Q: The target is a minor capsid protein from Bacillaceae, possibly just one domain of it: MVKPIPKNLLIHTVTHEPYEEGGGWDEPESSEPVTIERVLVQPASALRRNSNADRIEAENVLFVDRANSSAFPDIKAKDTVKFDGKSHEVHKVNKQYAFGPKPHHIEVELV

The starting binder is a nanobody: EVQLVESGGGLVQAGGSLRLSCVASGITIKDRVIAWYRQPPGNERDWVATIIDDKTLYADSVKGRFTVSRDNAKNTLYLQMNSLEPEDTATYYCWDFRLDIWGQGTLVTVSS

Here is the predicted structure of the unmutated complex.
């Protein structure tokens, strides 16, 4: 996908909460929750496997678009994402590139 | 192999109606984000309508005239087009957001 994710698909809002490792904090910006508007949360239930392994443990995949989402934070595994009154753990972050060195969007697997 | 196949296009007079079908194979359309786009002759592909989270969204130019629905038992997405105008003449495509795949398109021609 080379064009930004269309805004008409980005109908959800989530809150990203960075994971806090014990005692060793050194970056204040990594500790602050960020509300991200214009994102898409899609159930993984319709994802068809191309292999024998059922490797998708995520219940949902969060799409955040660099151009059209309200923020594009550095989401990492173990972070928390709040959506629809529930907290989810980030299992995996897949960065999707188009033509430039920066990700076009990210696909965040939530458990 | 995943495929989307559109059908139901044809020649219709202004004011008429058509129903387009998009049959999916290799995926289950339930809960997926699927959209209709159209490409008027000599122009770029324009967004028409989307079904997402049991919600339907429409471009302003088709609101009140077009309706998207899905039939999970037939694995098919429909576009009901009413009160057609010559400006609706285009090749109509269905598109799956997750896989970024398109159907082959079905031509709709609306005559005066």
């Amino acid at each position: 996908m080379v064009k930004p994710i269309p805004k008409n698909l980005l109908i959800h809002t989530v809150t990203h909460e960075p994971y806090e490792e014990g005692g060793g904090w050194d970056e204040p910006e990594s500790s602050e929750p960020v509300t991200i508007e214009r994102v898409l949360v899609q159930p993984a239930s319709a994802l068809r496997r191309n292999s024998n392994a059922d490797r998708i443990e995520a219940e949902n995949v969060l799409f955040v678009d660099r151009a059209n989402s309200s923020a594009f934070p550095d989401i990492k595994a173990k972070d928390t994402v709040k959506f629809d009154g529930k907290s989810h753990e980030v299992h995996k972050v897949n960065k999707q590139y188009a033509f430039g060195p920066k990700p076009h969007h990210i696909e965040v697997e939530l458990v | 192999e995943v495929q989307l196949v559109e059908s139901g296009g044809g020649l219709v007079q202004a004011g008429g109606s058509l129903r387009l079908s998009c049959v999916a194979s290799g995926i289950t359309i339930k809960d997926r984000v699927i959209a209709w786009y159209r490409q008027p002759p000599g122009n770029e592909r324009d967004w028409v309508a989307t079904i997402i989270d049991d919600k339907t969204l429409y471009a302003d130019s088709v609101k009140g005239r077009f309706t998207v629905s899905r039939d999970n038992a037939k694995n098919t997405l429909y576009l009901q087009m009413n009160s057609l105008e010559p400006e609706d003449t285009a090749t109509y495509y269905c598109w799956d957001f997750r896989l970024d795949i398109w159907g082959q398109g079905t031509l709709v021609t609306v005559s005066s």

Where is the site?

A: It spans the target's helical residues Asn8, Leu9, Ala46 and Leu47, strand residues Leu40, Gln42, Pro43, Phe63 and Glu107, and loop residues Met1, Ile5, Pro6, Ile11, Arg48, Arg49, Asn50 and Ile56. Numbering runs sequentially along each chain, without an antibody scheme. All structures and changes in binding here come from computation, not measurement. Each step mutates the parent, meaning the best nanobody so far.

Q: What does p.Phe97Ser do in CDR3?

A: The modelled interface deteriorates. A large aromatic ring gives way to a small polar group, but neither the starting nanobody nor this variant can be placed reliably on the target, so there are no contacts to compare.

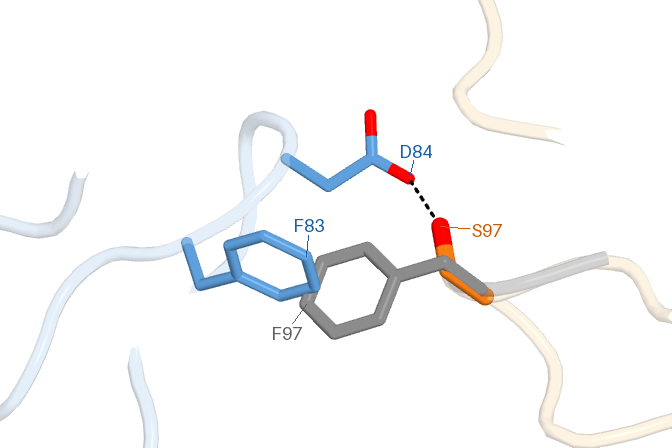
The p.Phe97Ser mutation near target Phe83 and Asp84, with the old binder laid onto the new pose, the old side chain gray, the new one orange and target residues blue. The close-ups each come from a single predicted structure, whose polar contacts are dashed; the discussion ignores those that don't recur across predictions.

Q: And p.Thr28Gln in CDR1 with p.Phe97Ile?

A: This pair also makes the modelled interface deteriorate. Isoleucine keeps position 97 hydrophobic without the ring, but the placement stays uncertain and neither mutation can be blamed alone.

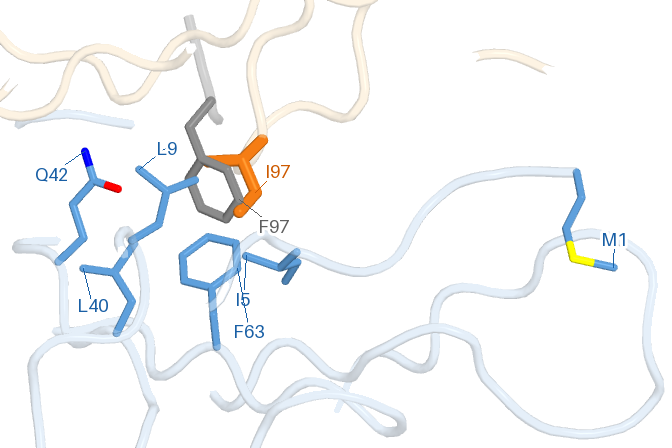
The p.Phe97Ile mutation beside target Met1, Ile5, Leu9, Leu40 and Phe63.

Q: What about p.Gly26Tyr in CDR1?

A: The modelled interface is essentially unchanged. The new tyrosine only grazes target Asn50, apparently too little to matter, and the starting design remains the parent.

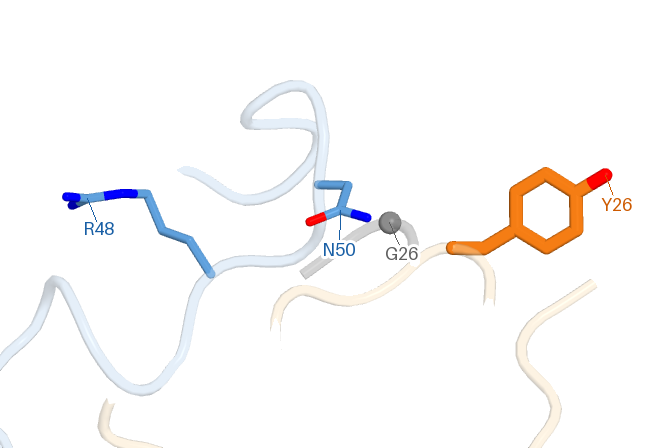
The p.Gly26Tyr mutation with target Arg48 and Asn50.

Q: Suppose CDR3 takes p.Arg98Tyr and p.Asp100Tyr together?

A: Then the modelled interface deteriorates. Two oppositely charged side chains become aromatic, and no dependable binding arrangement emerges to show why that does harm.

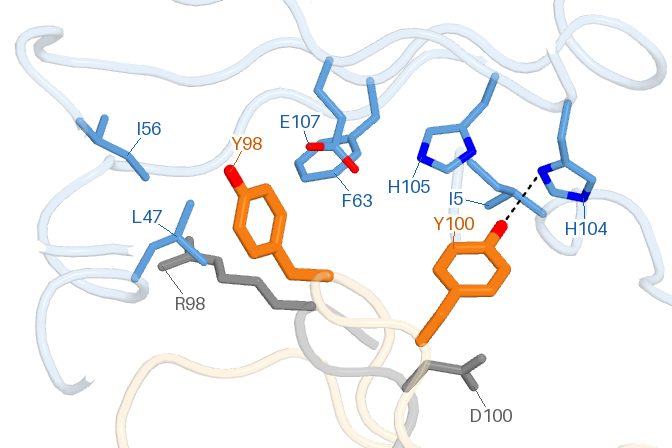
The p.Arg98Tyr and p.Asp100Tyr mutations among target Ile5, Leu47, Ile56, Phe63 and Glu107.

Q: How does p.Arg32Glu fare in CDR1?

A: With this charge reversal, the modelled interface deteriorates. The nanobody's position is unresolved before and after, so contacts offer no explanation.

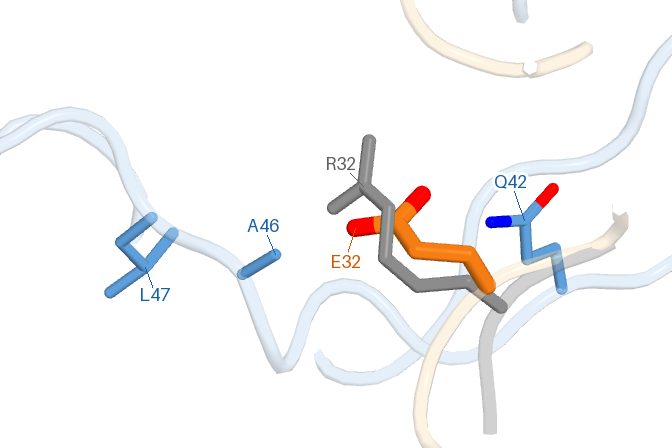
The p.Arg32Glu mutation with target Gln42, Ala46 and Leu47.

Q: And p.Asp31Glu with p.Arg32Gly in the same loop?

A: Again the modelled interface deteriorates. The acid at 31 lengthens and the side chain at 32 disappears, still without a trustworthy placement.

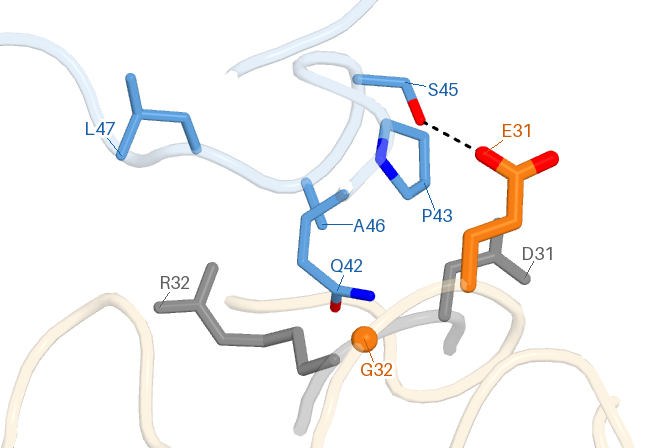
The p.Asp31Glu and p.Arg32Gly mutations near target Gln42, Pro43, Ala46 and Leu47.

Q: What comes of p.Phe97Asn?

A: A deterioration of the modelled interface. Contacts remain undefined, though serine and asparagine both losing to phenylalanine suggests that small polar groups suit this position poorly.

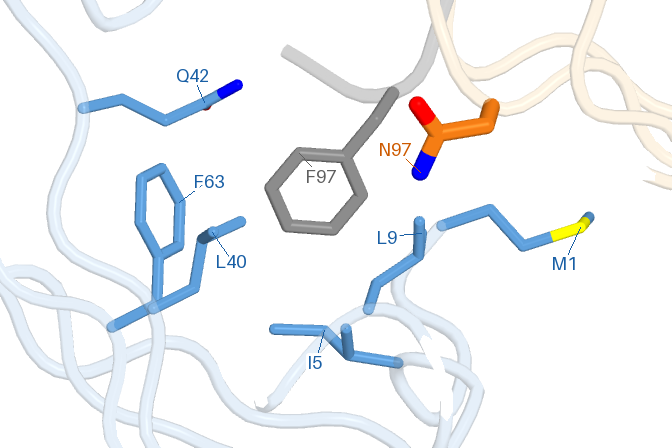
The p.Phe97Asn mutation beside target Ile5, Leu9, Leu40 and Phe63.

Q: What about p.Leu57Tyr in CDR2 with p.Phe97Tyr?

A: The modelled interface deteriorates, so the parent is still the starting design. Position 97 gains only a hydroxyl, but with a second mutation and no settled pose, the cause is open.

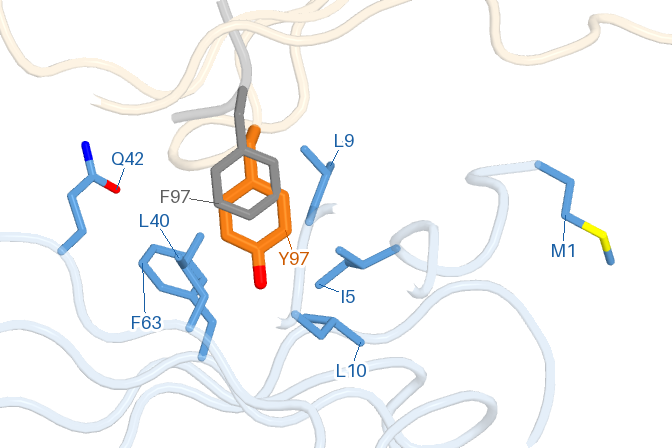
The p.Phe97Tyr mutation with target Met1, Ile5, Leu9, Leu10, Leu40 and Phe63.

Q: And p.Arg98Tyr by itself?

A: The modelled interface improves greatly, and this variant becomes the parent. The nanobody now takes a definite position, with its Tyr98 resting against target Leu47 and Phe63. An aromatic ring plausibly suits these hydrophobic residues better than a flexible, charged arginine. The earlier pair differs from this variant only by p.Asp100Tyr, so that mutation is what cancels the benefit there.

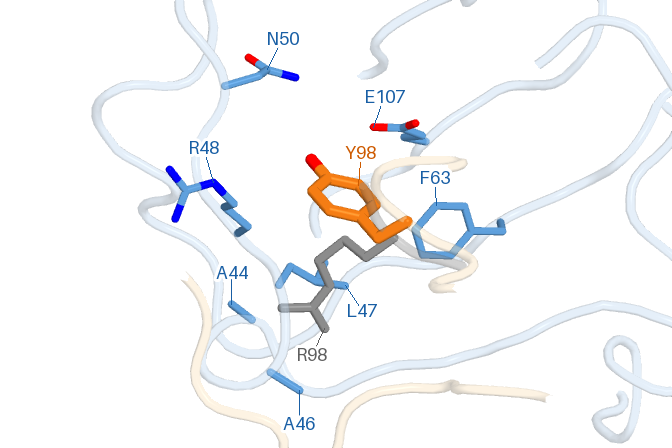
The p.Arg98Tyr mutation among target Ala46, Leu47, Arg48, Phe63 and Glu107.

Q: On that parent, what do p.Asp31Gly in CDR1 and p.Ile52Phe in CDR2 do?

A: They improve the modelled interface, and both are kept. Binder Phe52 lies against target Leu9, Ile11 and Leu40, as isoleucine does in the parent. Binder Asp31 leans on target Ala46, whereas Gly31 only brushes that residue and Gln42. Elsewhere, binder Val33 loses contact with target Leu9, and binder Asp53 loses its hydrogen bond to target Gln42. The larger ring may cover the hydrophobic patch better, but the two mutations cannot be separated.

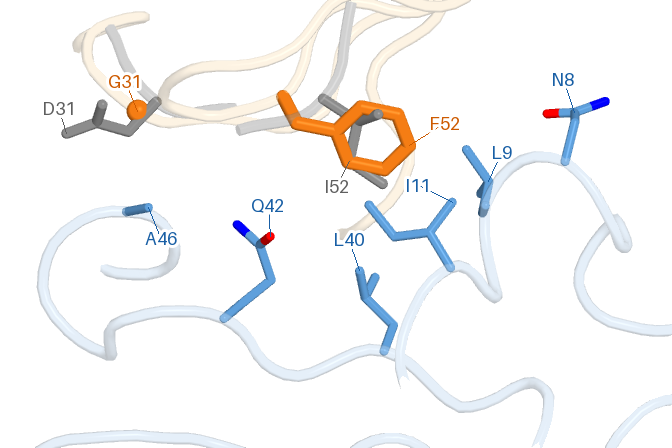
The p.Ile52Phe and p.Asp31Gly mutations with target Leu9, Ile11, Leu40, Gln42 and Ala46.

Q: How about p.Thr28Tyr in CDR1 with p.Asp53Ile in CDR2?

A: The modelled interface improves, and the pair joins the parent. Binder Thr28 hydrogen bonds to target Asn50, including through backbone, while Tyr28 hardly reaches it. Binder Asp53 has no stable partner, but Ile53 settles against target Pro43. Swapping an idle charge for a nonpolar contact may outweigh the lost bonds, though neither mutation is seen alone.

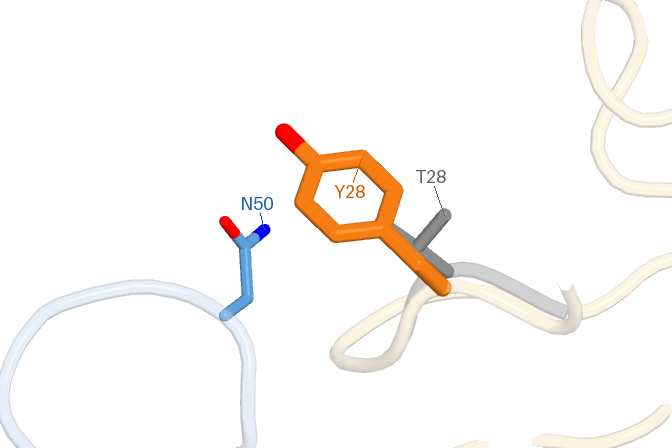
The p.Thr28Tyr mutation beside target Asn50.

Q: What happens with p.Gly31Val and p.Arg32Leu?

A: The modelled interface deteriorates sharply. In the parent, binder Gly31 skims target Gln42 and Ala46, while binder Arg32 lies on target Ala46 and hydrogen bonds to the backbone of Ala46 and Leu47. The variant has no reliable placement. Leucine's side chain cannot donate those bonds, a likely cost, although valine may contribute too.

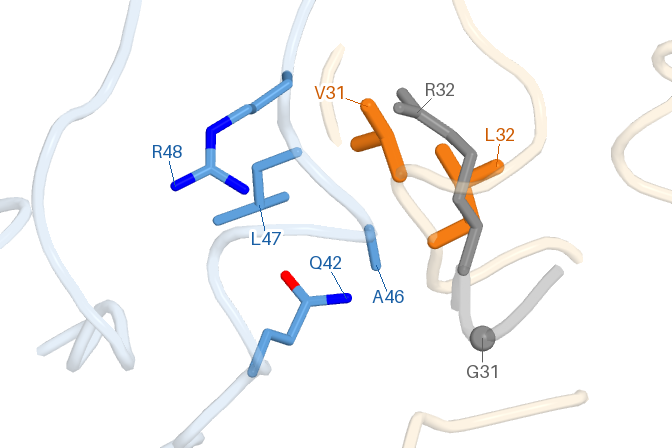
The p.Arg32Leu and p.Gly31Val mutations near target Gln42, Ala46, Leu47 and Arg48.

Q: And p.Gly26Gln with p.Ile27Asn, also in CDR1?

A: These make the modelled interface deteriorate. Binder position 26 loses a faint touch on target Arg49, and position 27 has no lasting target contact either way. So small a change in contacts does not explain the result.

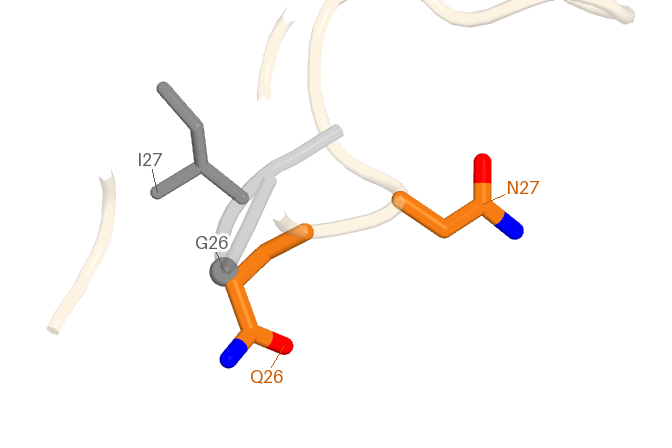
The p.Ile27Asn and p.Gly26Gln mutations, with the old binder laid onto the new pose and no target residue close enough to draw.

Q: In CDR3, what follows from p.Trp95Arg and p.Phe97Tyr?

A: A large deterioration of the modelled interface. The parent's Trp95 covers target Met1, Pro6 and Leu9, and its Phe97 nestles among target Met1, Ile5, Leu9, Leu40 and Phe63. With the mutations, the pose becomes uncertain. A charge and a hydroxyl are probably costly to bury on this nonpolar surface, but their shares are unknown.

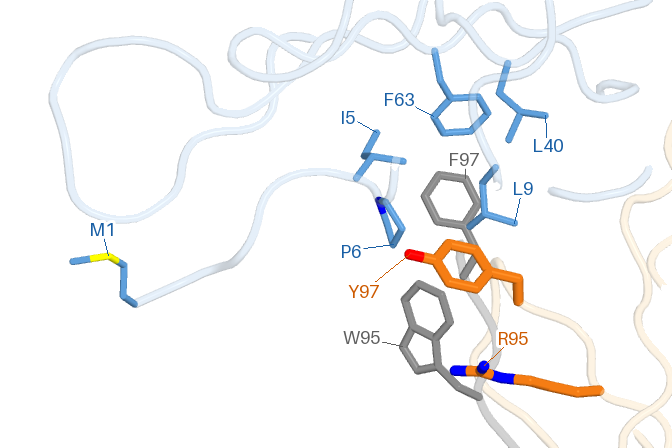
The p.Phe97Tyr and p.Trp95Arg mutations among target Met1, Ile5, Pro6, Leu9, Leu40 and Phe63.

Q: What does p.Phe97Leu do alone?

A: The modelled interface deteriorates severely. Binder Leu97 keeps target Leu9 but loses the ring's contacts with Met1, Ile5, Leu40 and Phe63. Hydrophobicity alone seems insufficient: phenylalanine's size and flat shape probably let it bridge the target's N-terminal segment and strands.

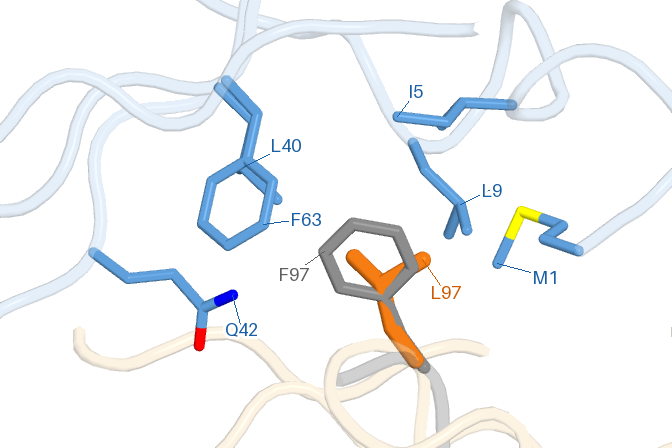
The p.Phe97Leu mutation with target Met1, Ile5, Leu9, Leu40 and Phe63.

Q: And p.Gly26Val with p.Asp100Gly?

A: Here too the modelled interface deteriorates greatly. Binder Val26 grazes target Arg49 just as glycine does, while Gly100 gives up the aspartate's contact with target Met1. Binder Tyr28 gains packing against target Arg49, but binder Trp95 loses target Met1 and Pro6, and binder Arg32 loses its bond to the target's Leu47 backbone. Glycine at 100 might loosen CDR3, though this step does not isolate it.

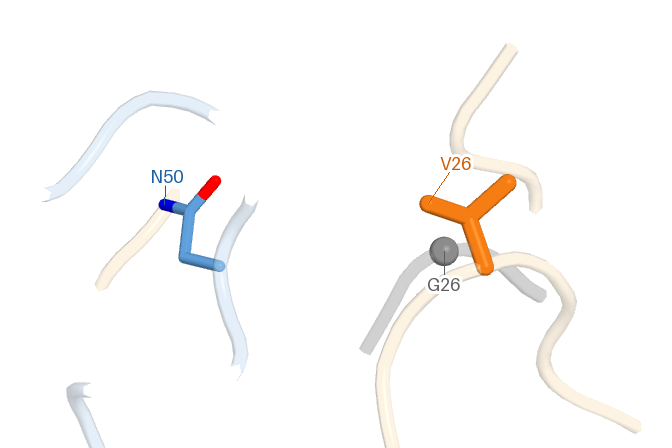
The p.Gly26Val mutation near target Asn50.

Q: How does p.Gly31Tyr turn out?

A: The modelled interface deteriorates. Binder Tyr31 presses on target Ala46, which glycine only skims. Binder Tyr28 gains packing against target Arg49 and a backbone hydrogen bond with Asn50, and binder Arg32 adds a bond to the target's Arg48 backbone. These gains leave the outcome unexplained, and show that more contacts need not mean a better design.

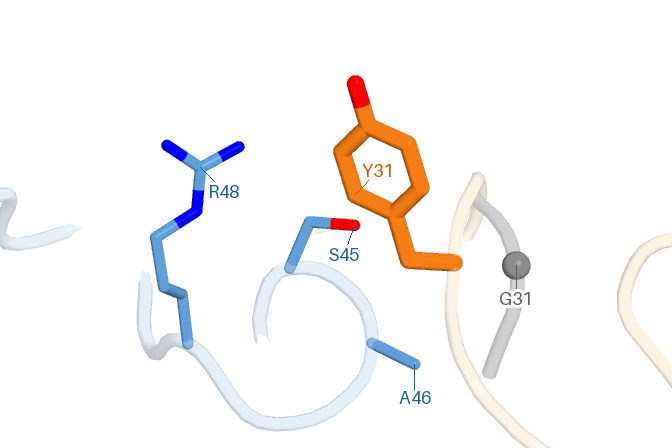
The p.Gly31Tyr mutation beside target Ser45, Ala46 and Arg48.

Q: What about p.Phe52Ile with p.Tyr98Ile?

A: The modelled interface deteriorates steeply. The parent sets Phe52 on target Leu9, Ile11 and Leu40, and Tyr98 on target Leu47 and Phe63, whereas the variant cannot be placed with confidence. An earlier parent holds a definite pose with Ile52, so suspicion falls more on losing Tyr98, though that is an inference.

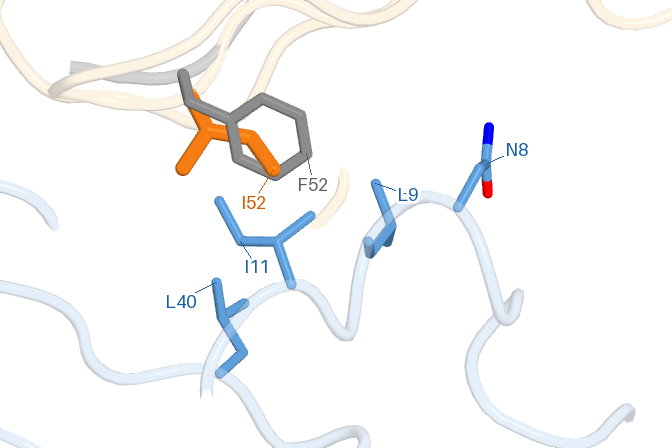
The p.Phe52Ile mutation with target Asn8, Leu9, Ile11 and Leu40.

Q: Which design is best overall?

A: The one carrying p.Thr28Tyr, p.Asp31Gly, p.Ile52Phe, p.Asp53Ile and p.Arg98Tyr. Its modelled interface is confident and greatly improved over the start. Its sequence is: EVQLVESGGGLVQAGGSLRLSCVASGIYIKGRVIAWYRQPPGNERDWVATIFIDKTLYADSVKGRFTVSRDNAKNTLYLQMNSLEPEDTATYYCWDFYLDIWGQGTLVTVSS

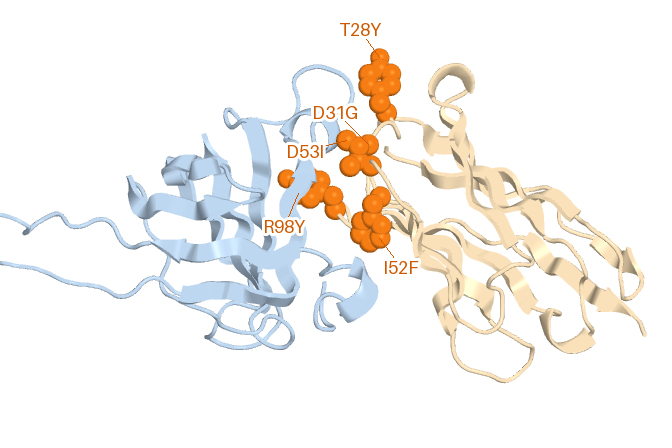
The whole final complex, with the target pale blue, the binder pale orange and side chains that differ from the start as orange spheres.

Q: So what does this target want from a binder?

A: The predictions favor aromatic side chains over its hydrophobic surface. The clearest cases are binder Tyr98, against target Leu47 and Phe63, and binder Phe97, spanning target Met1, Ile5, Leu9, Leu40 and Phe63. With evidence only from paired mutations, they also favor binder Trp95 over the target's N-terminal segment, Phe52 on target Leu9, Ile11 and Leu40, and nonpolar Ile53 on target Pro43.

Binder Arg32 supplies hydrogen bonds to the target backbone at Ala46 and Leu47, and binder Asp100, beside target Met1, appears worth keeping. The binder's Val33, Thr50 and framework Trp47 complete the surface, meeting target Gln42, Leu9 and Asn8 respectively.

The predictions argue against smaller or polar residues at binder position 97 and tyrosine at 31 or 100. Less directly, they disfavor a charge at 95, glycine at 100, and giving up Arg32 or the ring at 98. No variant at position 26 brings a predicted gain.